The target is nitrilotriacetate monooxygenase from Robiginitomaculum sp., possibly one domain of it. The site spans a short helix, neighbouring strands and their loops. The binder is a nanobody, and both chains are numbered sequentially.

Target: MNTTSFDKAEFRKTLGQFATGVTVITTLDGAGARVGITANSFNSLSMEPPLILWSLRNSAYSLPAFAQAEFFNVHILGLGQHELSKCFARRHTDKFGGIETSKGLGGTPVLPEHAALLECKTAHHYAGGDHVIIVGEVIKYSRKDMAPLVIHAGQYTRIND

Starting binder: QVQLVESGGGLVQAGGSLRLSCTASGRTSGIVNTAWFRQAPGKERDRVSAIDSSGDDTWYHDSVKGRFTISRDNAKNTVYLQMNSLKPEDTAVYYCAAIAFPGSSGHRLKEYWGQGTQVTVSS

The predicted pose of the binder on its target:
């Protein structure tokens, strides 16, 4: 085990060299209110059964909703959606104001625009230090011909040829 | 399983202070988040504040920011809510809730609730 203390800022910058897509993940809380959060921790997990994972900070406002959620929707964001990403990254409660949603599995909110949509059933939760790993089984999926929104080095960007 | 017991409620005049305690027992090592909620008569239960298991991350409802402080003592398995500058609007039953892994065989988080403690703020 390394006894050298970590510089959290440099560690975060180092992790940021790994470019990711951006997701907004939605569900319903126990009272039936719409809940959503921006996450860039999404990854594929398994083809058979079809599983994905993402992680949520233990302190997240949305943790109680996702802890009890039977279903959730993963929206992979496309170019032009950075404001939507910022909206769902904030800690404010009125994230769905002015957004028309349709209903997914279990009545969960589906955002109208996305590069891809994965409608998931919650499979497992695992402890991961200061996060909870959330595993979902993909029940329905769709995609659009749309360039993805990317995060690299803490900045929104795009794929360039 | 996790059991939660609240204490510290009571009657206090406006501008006063109270400290609520939430003591956890059972499988407390699985707790990832603890929160305080409140419910006034005829109203929905609202989240007031939350703290993660490390104590490093906290959250506060806007109506209580600057007046309420959440903290924890992990040696005592206890989460506190220090309530200062109390207003009549803060009158409610206050509930402690925890999100936790229920046991070594479970892979799903569960929510556990205490029975609540009454806080009454007179004008």
């Amino acid at each position: 085990m390394n006894t050298t203390s970590f510089d959290k800022a440099e560690f975060r910058k180092t992790l940021g060299q790994f470019a990711t897509g951006v997701t907004v993940i939605t569900t319903l809380d126990g009272a039936g209110a719409r809940v959503g959060i921006t996450a860039n921790s999404f990854n594929s997990l398994s083809m058979e059964p079809p599983l994905i994972l993402w992680s949520l900070r233990n302190s997240a406002y949305s943790l109680p909703a996702f802890a009890q959620a039977e279903f959730f929707n993963v929206h992979i964001l496309g170019l032009g959606q950075h404001e939507l990403s910022k909206c769902f990254a904030r800690r404010h409660t009125d994230k769905f104001g002015g957004i028309e949603t349709s209903k997914g599995l279990g009545g969960t909110p589906v955002l109208p625009e996305h590069a891809a949509l994965l409608e998931c059933k919650t499979a497992h939760h695992y402890a991961g230090g200061d996060h909870v790993i959330i595993v979902g089984e993909v029940i329905k999926y769709s995609r659009k011909d749309m360039a993805p929104l990317v995060i690299h080095a803490g900045q929104y960007t795009r794929i360039n040829d | 399983q996790v059991q939660l017991v609240e204490s510290g409620g009571g009657l206090v005049q406006a501008g006063g202070s109270l400290r609520l305690s939430c003591t956890a027992s059972g499988r407390t090592s699985g707790i990832v988040n603890t929160a305080w909620f409140r419910q006034a008569p005829g109203k929905e239960r609202d989240r007031v504040s939350a703290i993660d298991s490390s104590g490093d991350d906290t959250w506060y409802h806007d109506s209580v920011k600057g007046r309420f402080t959440i903290s924890r003592d992990n040696a005592k398995n206890t989460v506190y809510l220090q309530m200062n500058s109390l207003k009549p609007e803060d009158t409610a039953v206050y509930y402690c809730a925890a999100i936790a892994f229920p046991g070594s065989s479970g892979h799903r988080l569960k929510e556990y609730w205490g029975q609540g403690t009454q806080v009454t703020v007179s004008s």

All structures and binding outcomes here come from computation, not measurement. Each variant mutates the binder and is compared with its parent, the best design so far.

## S54V and H107T

Problem: Is the S54V/H107T variant predicted to bind more tightly or more loosely than the starting binder?

Solution: More tightly. In CDR2, S54 has no lasting contact, whereas valine rests against target G129 and D130. In CDR3, T107 gives up histidine's backbone hydrogen bond to target H125 and its packing against Y126. The new valine contact plausibly outweighs this, though neither mutation is tested alone. Both carry forward.

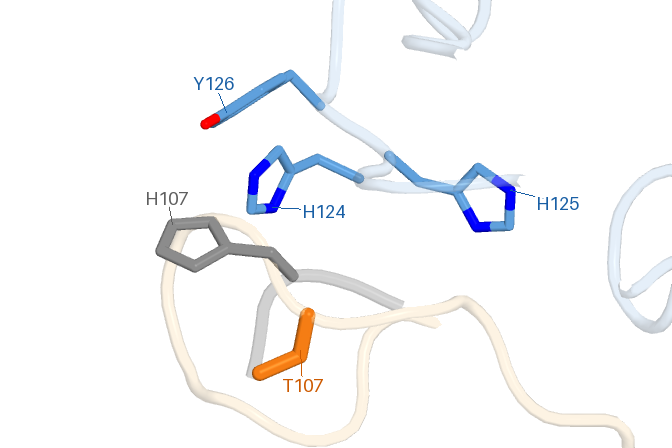
H107T beside target H124, H125 and Y126, with the old side chain gray, the new orange and target residues blue. Here and below, any dashes link polar atoms that lie close in one sampled model; the text goes by what most predictions agree on, which may be fewer bonds.

## G55H and W59I

Problem: Is G55H/W59I worth synthesizing for tighter binding?

Solution: Probably not; predicted binding is about unchanged. Binder H55 gains a hydrogen bond to target D130. Binder I59 still meets target Y61 but lacks tryptophan's hydrogen bond to the target's R91 backbone. These CDR2 changes may cancel. The parent stays.

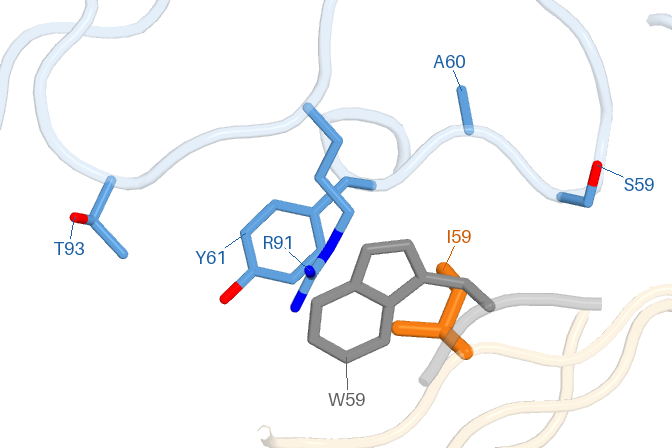
W59I with target S59, Y61, R91 and T93.

## I99T and F101Q

Problem: What is the net effect of I99T with F101Q?

Solution: A large predicted loss. In the parent's CDR3, I99 lies against target L63 and P64, and F101 against target H125, Y126 and A127. The variant cannot be placed reliably, so its contacts are unknown. Polar replacements probably suit these largely nonpolar contacts poorly. Neither is kept.

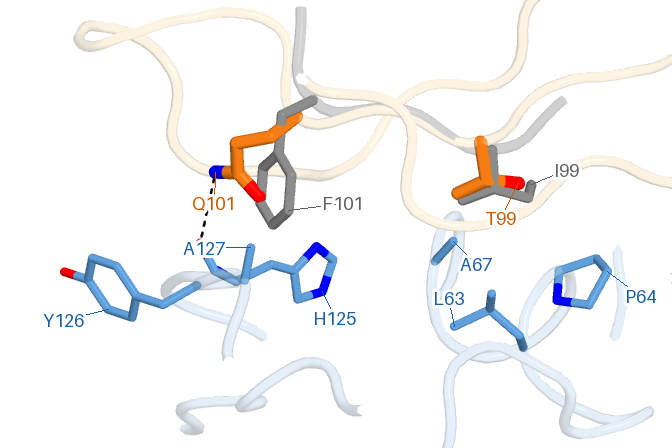
I99T and F101Q with target L63, P64, A67 and H125 to A127.

## I99F and L109G

Problem: True or false: I99F/L109G is predicted to bind less tightly than the parent.

Solution: True, by a wide margin. Binder F99 reaches target L63, A67 and V132 but leaves P64. In CDR3, G109 keeps the backbone hydrogen bond to target H125 but loses leucine's packing against A67, H125 and V132. The missing side chain likely hurts, and the bulkier ring may too. The parent stays.

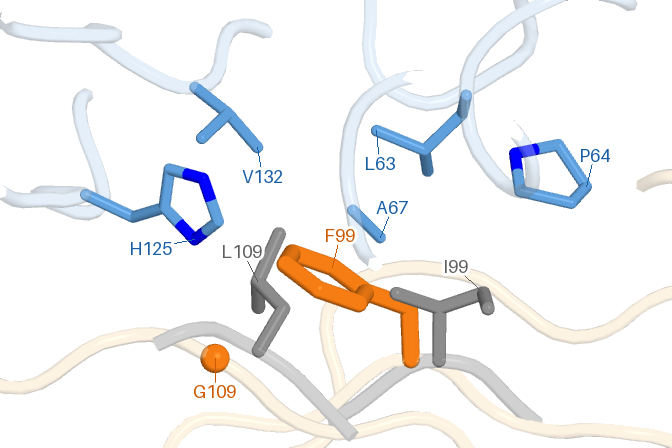
I99F and L109G with target L63, P64, A67, H125 and V132.

## D52S and D56Q

Problem: Does D52S/D56Q tighten or loosen predicted binding?

Solution: It tightens it. Binder D52 hydrogen-bonds to target N58 but sits near the like-charged target D130. Serine keeps the bond without the charge, so relief of repulsion is a likely explanation. Nearby in CDR2, D56 only grazes target K8, and Q56 makes no lasting contact. Both mutations join the parent.

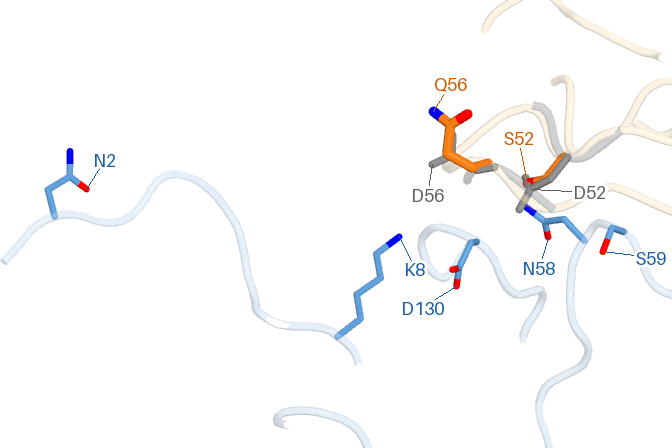
D52S and D56Q with target K8, N58, S59 and D130.

## G55S and E111G

Problem: Is G55S/E111G worth making for tighter binding?

Solution: No, it is expected to bind worse. Binder S55 only brushes target D130, while G111 in CDR3 loses a faint contact with target P64. Elsewhere, binder S52 loses its bond to target N58, and binder V54 leaves target G129. CDR2 may be displaced, but which mutation is responsible is unclear. Neither is kept.

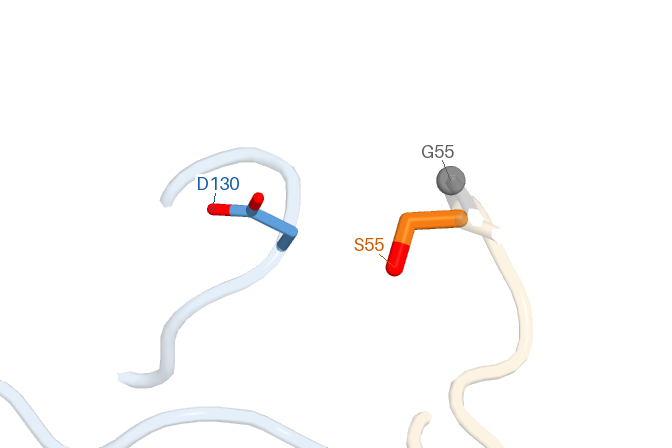
G55S beside target D130.

## I99L and S105R

Problem: What net effect do I99L and S105R have?

Solution: Essentially none is predicted. Binder L99 covers target L63, P64 and A67 as isoleucine does, consistent with their similar size and chemistry. In CDR3, R105 trades serine's hydrogen bond to the target's A127 backbone for packing against Y126, perhaps an even exchange. The parent stays.

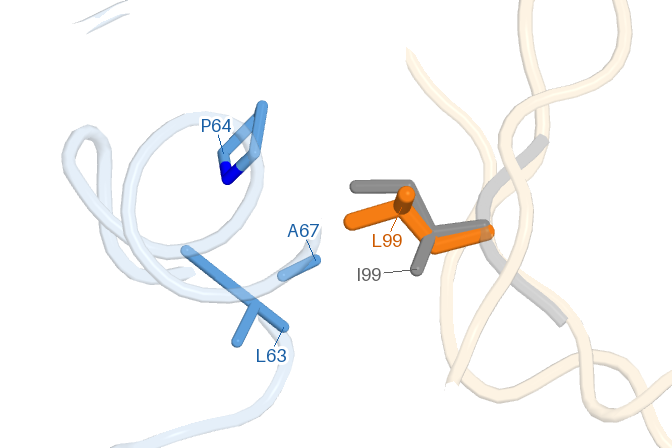
I99L with target L63, P64 and A67.

## N33Y and S105V

Problem: True or false: N33Y/S105V has weaker predicted binding than the parent.

Solution: True. In CDR1, Y33 lies against target L63 and P64 but loses asparagine's hydrogen bond to the target's N58 backbone. Binder V105 cannot make serine's bond to target A127 and finds no substitute contact. Binder S52 also releases target N58. Added nonpolar contact apparently fails to repay these bonds. Neither mutation is kept.

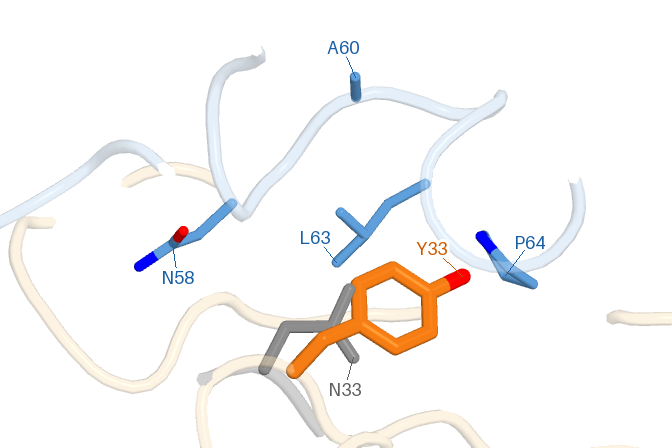
N33Y with target N58, A60, L63 and P64.

## W59Y and I99D

Problem: Should W59Y/I99D bind more tightly or more loosely?

Solution: More loosely, by prediction. Binder Y59 touches target S59 and Y61 but loses tryptophan's contacts with target R91 and T93. Binder D99 only skims target L63, P64 and A67. Since position 59 tolerates isoleucine alongside G55H, the charge on this nonpolar patch is the likelier cause. The parent stays.

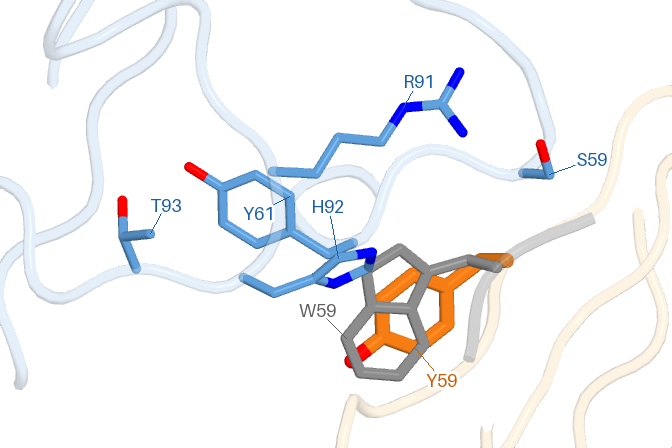
W59Y with target S59, Y61 and R91 to T93.

## S52R and L109K

Problem: Is S52R/L109K worth synthesizing for tighter binding?

Solution: No, predicted binding is far worse. The parent's S52 hydrogen-bonds to target N58, and its L109 nestles among target A67, H125 and V132. The variant has no reliable modelled placement. Arginine may crowd the first site, and lysine may bury a charge at the second. Neither is kept.

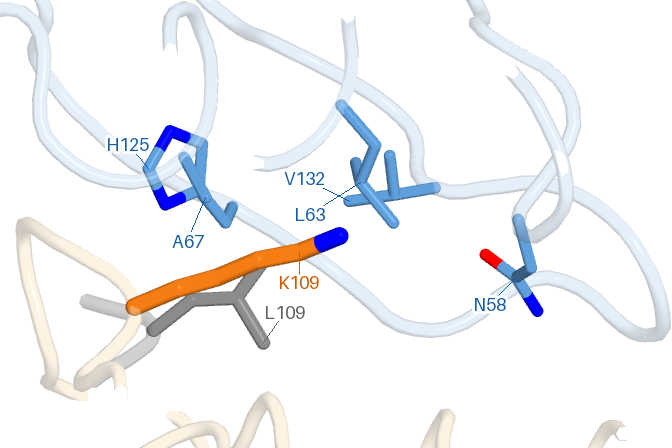
L109K with target N58, L63, A67, H125 and V132.

## F101T and G106M

Problem: What is the net effect of F101T with G106M?

Solution: A large loss in predicted binding. Binder F101 spans target H125 to A127, whereas threonine scarcely reaches A127. Binder M106 loses glycine's backbone hydrogen bond with target H125, perhaps because the loop needs glycine's flexibility. Either change could loosen CDR3 from this strand. The parent stays.

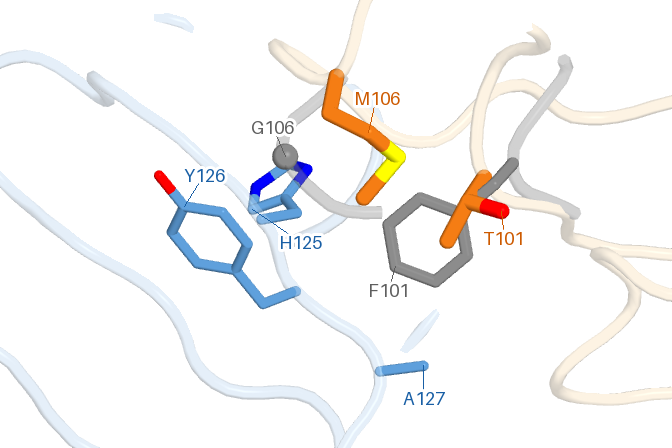
F101T and G106M with target H125, Y126 and A127.

## Q56D and I99L

Problem: True or false: Q56D/I99L is predicted to bind less tightly than the parent.

Solution: False; the two are roughly equal. Binder L99 again preserves the contacts with target L63, P64 and A67. Binder D56 forms a salt bridge with target K8 that glutamine lacks, without evident benefit. This suggests that D52S supplies the earlier gain from D52S/D56Q. Neither mutation is kept.

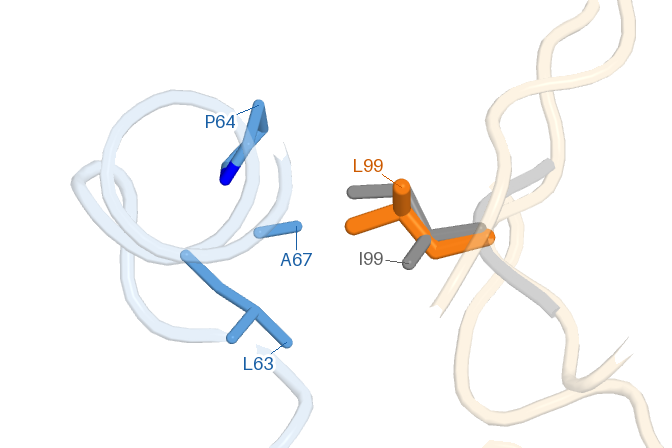
I99L beside target L63, P64 and A67.

## W59V and L109S

Problem: Is W59V/L109S expected to bind more tightly or more loosely?

Solution: Much more loosely. Binder V59 meets target S59 and Y61 but lets go of R91 and T93. Binder S109 keeps the backbone bond to target H125 and adds a side-chain bond, yet loses leucine's packing against A67, H125 and V132. As with glycine, lost nonpolar bulk at 109 is the likely problem. The parent stays.

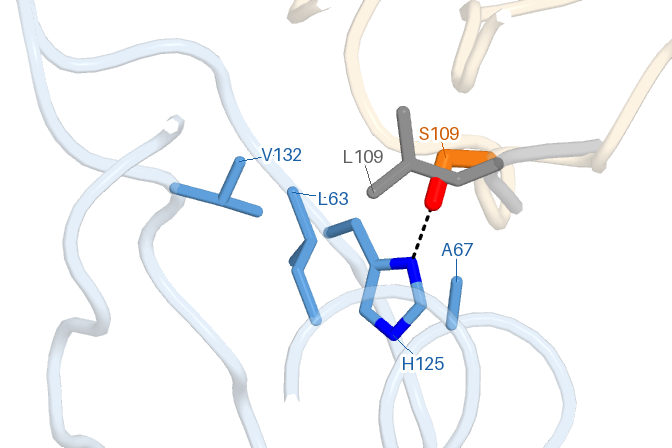
L109S with target L63, A67, H125 and V132.

## V54H and T58E

Problem: Is V54H/T58E worth making for tighter binding?

Solution: No, it is predicted to bind worse. Binder H54 touches target G129 and D130 as valine does, and binder E58 retains threonine's backbone bond to target R91. Binder W59 loses contact with target T93, but the contacts do not clearly explain the decline. Neither mutation is kept.

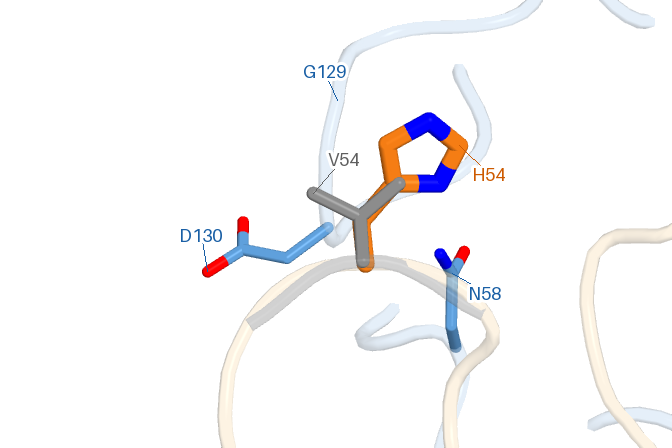
V54H with target N58, G129 and D130.

## D57T and I99M

Problem: What net effect do D57T and I99M have?

Solution: A predicted loss. In CDR2, D57 forms salt bridges with target R57 and R91, while neutral threonine keeps only the hydrogen bond to target S59. Binder M99 leaves target L63 and only grazes P64 and A67. Lost charge pairing and looser packing may both contribute. The parent stays.

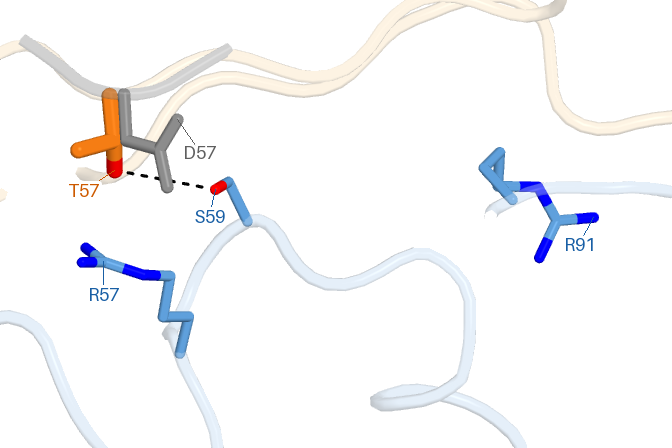
D57T with target R57, S59 and R91.

## What the target wants

The best design carries S54V, H107T, D52S and D56Q. It has a confidently modelled interface and far better predicted binding than the start.

Final binder: QVQLVESGGGLVQAGGSLRLSCTASGRTSGIVNTAWFRQAPGKERDRVSAISSVGQDTWYHDSVKGRFTISRDNAKNTVYLQMNSLKPEDTAVYYCAAIAFPGSSGTRLKEYWGQGTQVTVSS

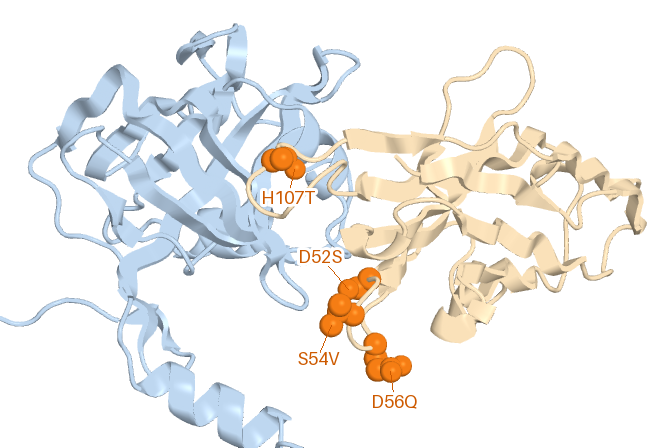
The final complex, with the target pale blue, the binder pale orange and side chains that differ from the start as orange spheres.

Because mutations come in pairs, individual preferences are inferred. In CDR3, the predictions favor a nonpolar core: isoleucine or leucine at 99 against target L63, P64 and A67, phenylalanine at 101 along target H125 to A127, and leucine at 109 among target A67, H125 and V132. Binder G106 and L109 add backbone bonds to target H125.

Around this core, they favor binder N33 and a small, neutral S52 bonding to target N58, compact V54 against target G129 and D130, and acidic D57 between target R57 and R91. Binder positions 56, 59 and 105 appear more tolerant.

The predictions argue against polar, charged or undersized replacements in the core, against a negative charge at binder position 52, and against giving up hydrogen bonds to the target's backbone without a compensating contact.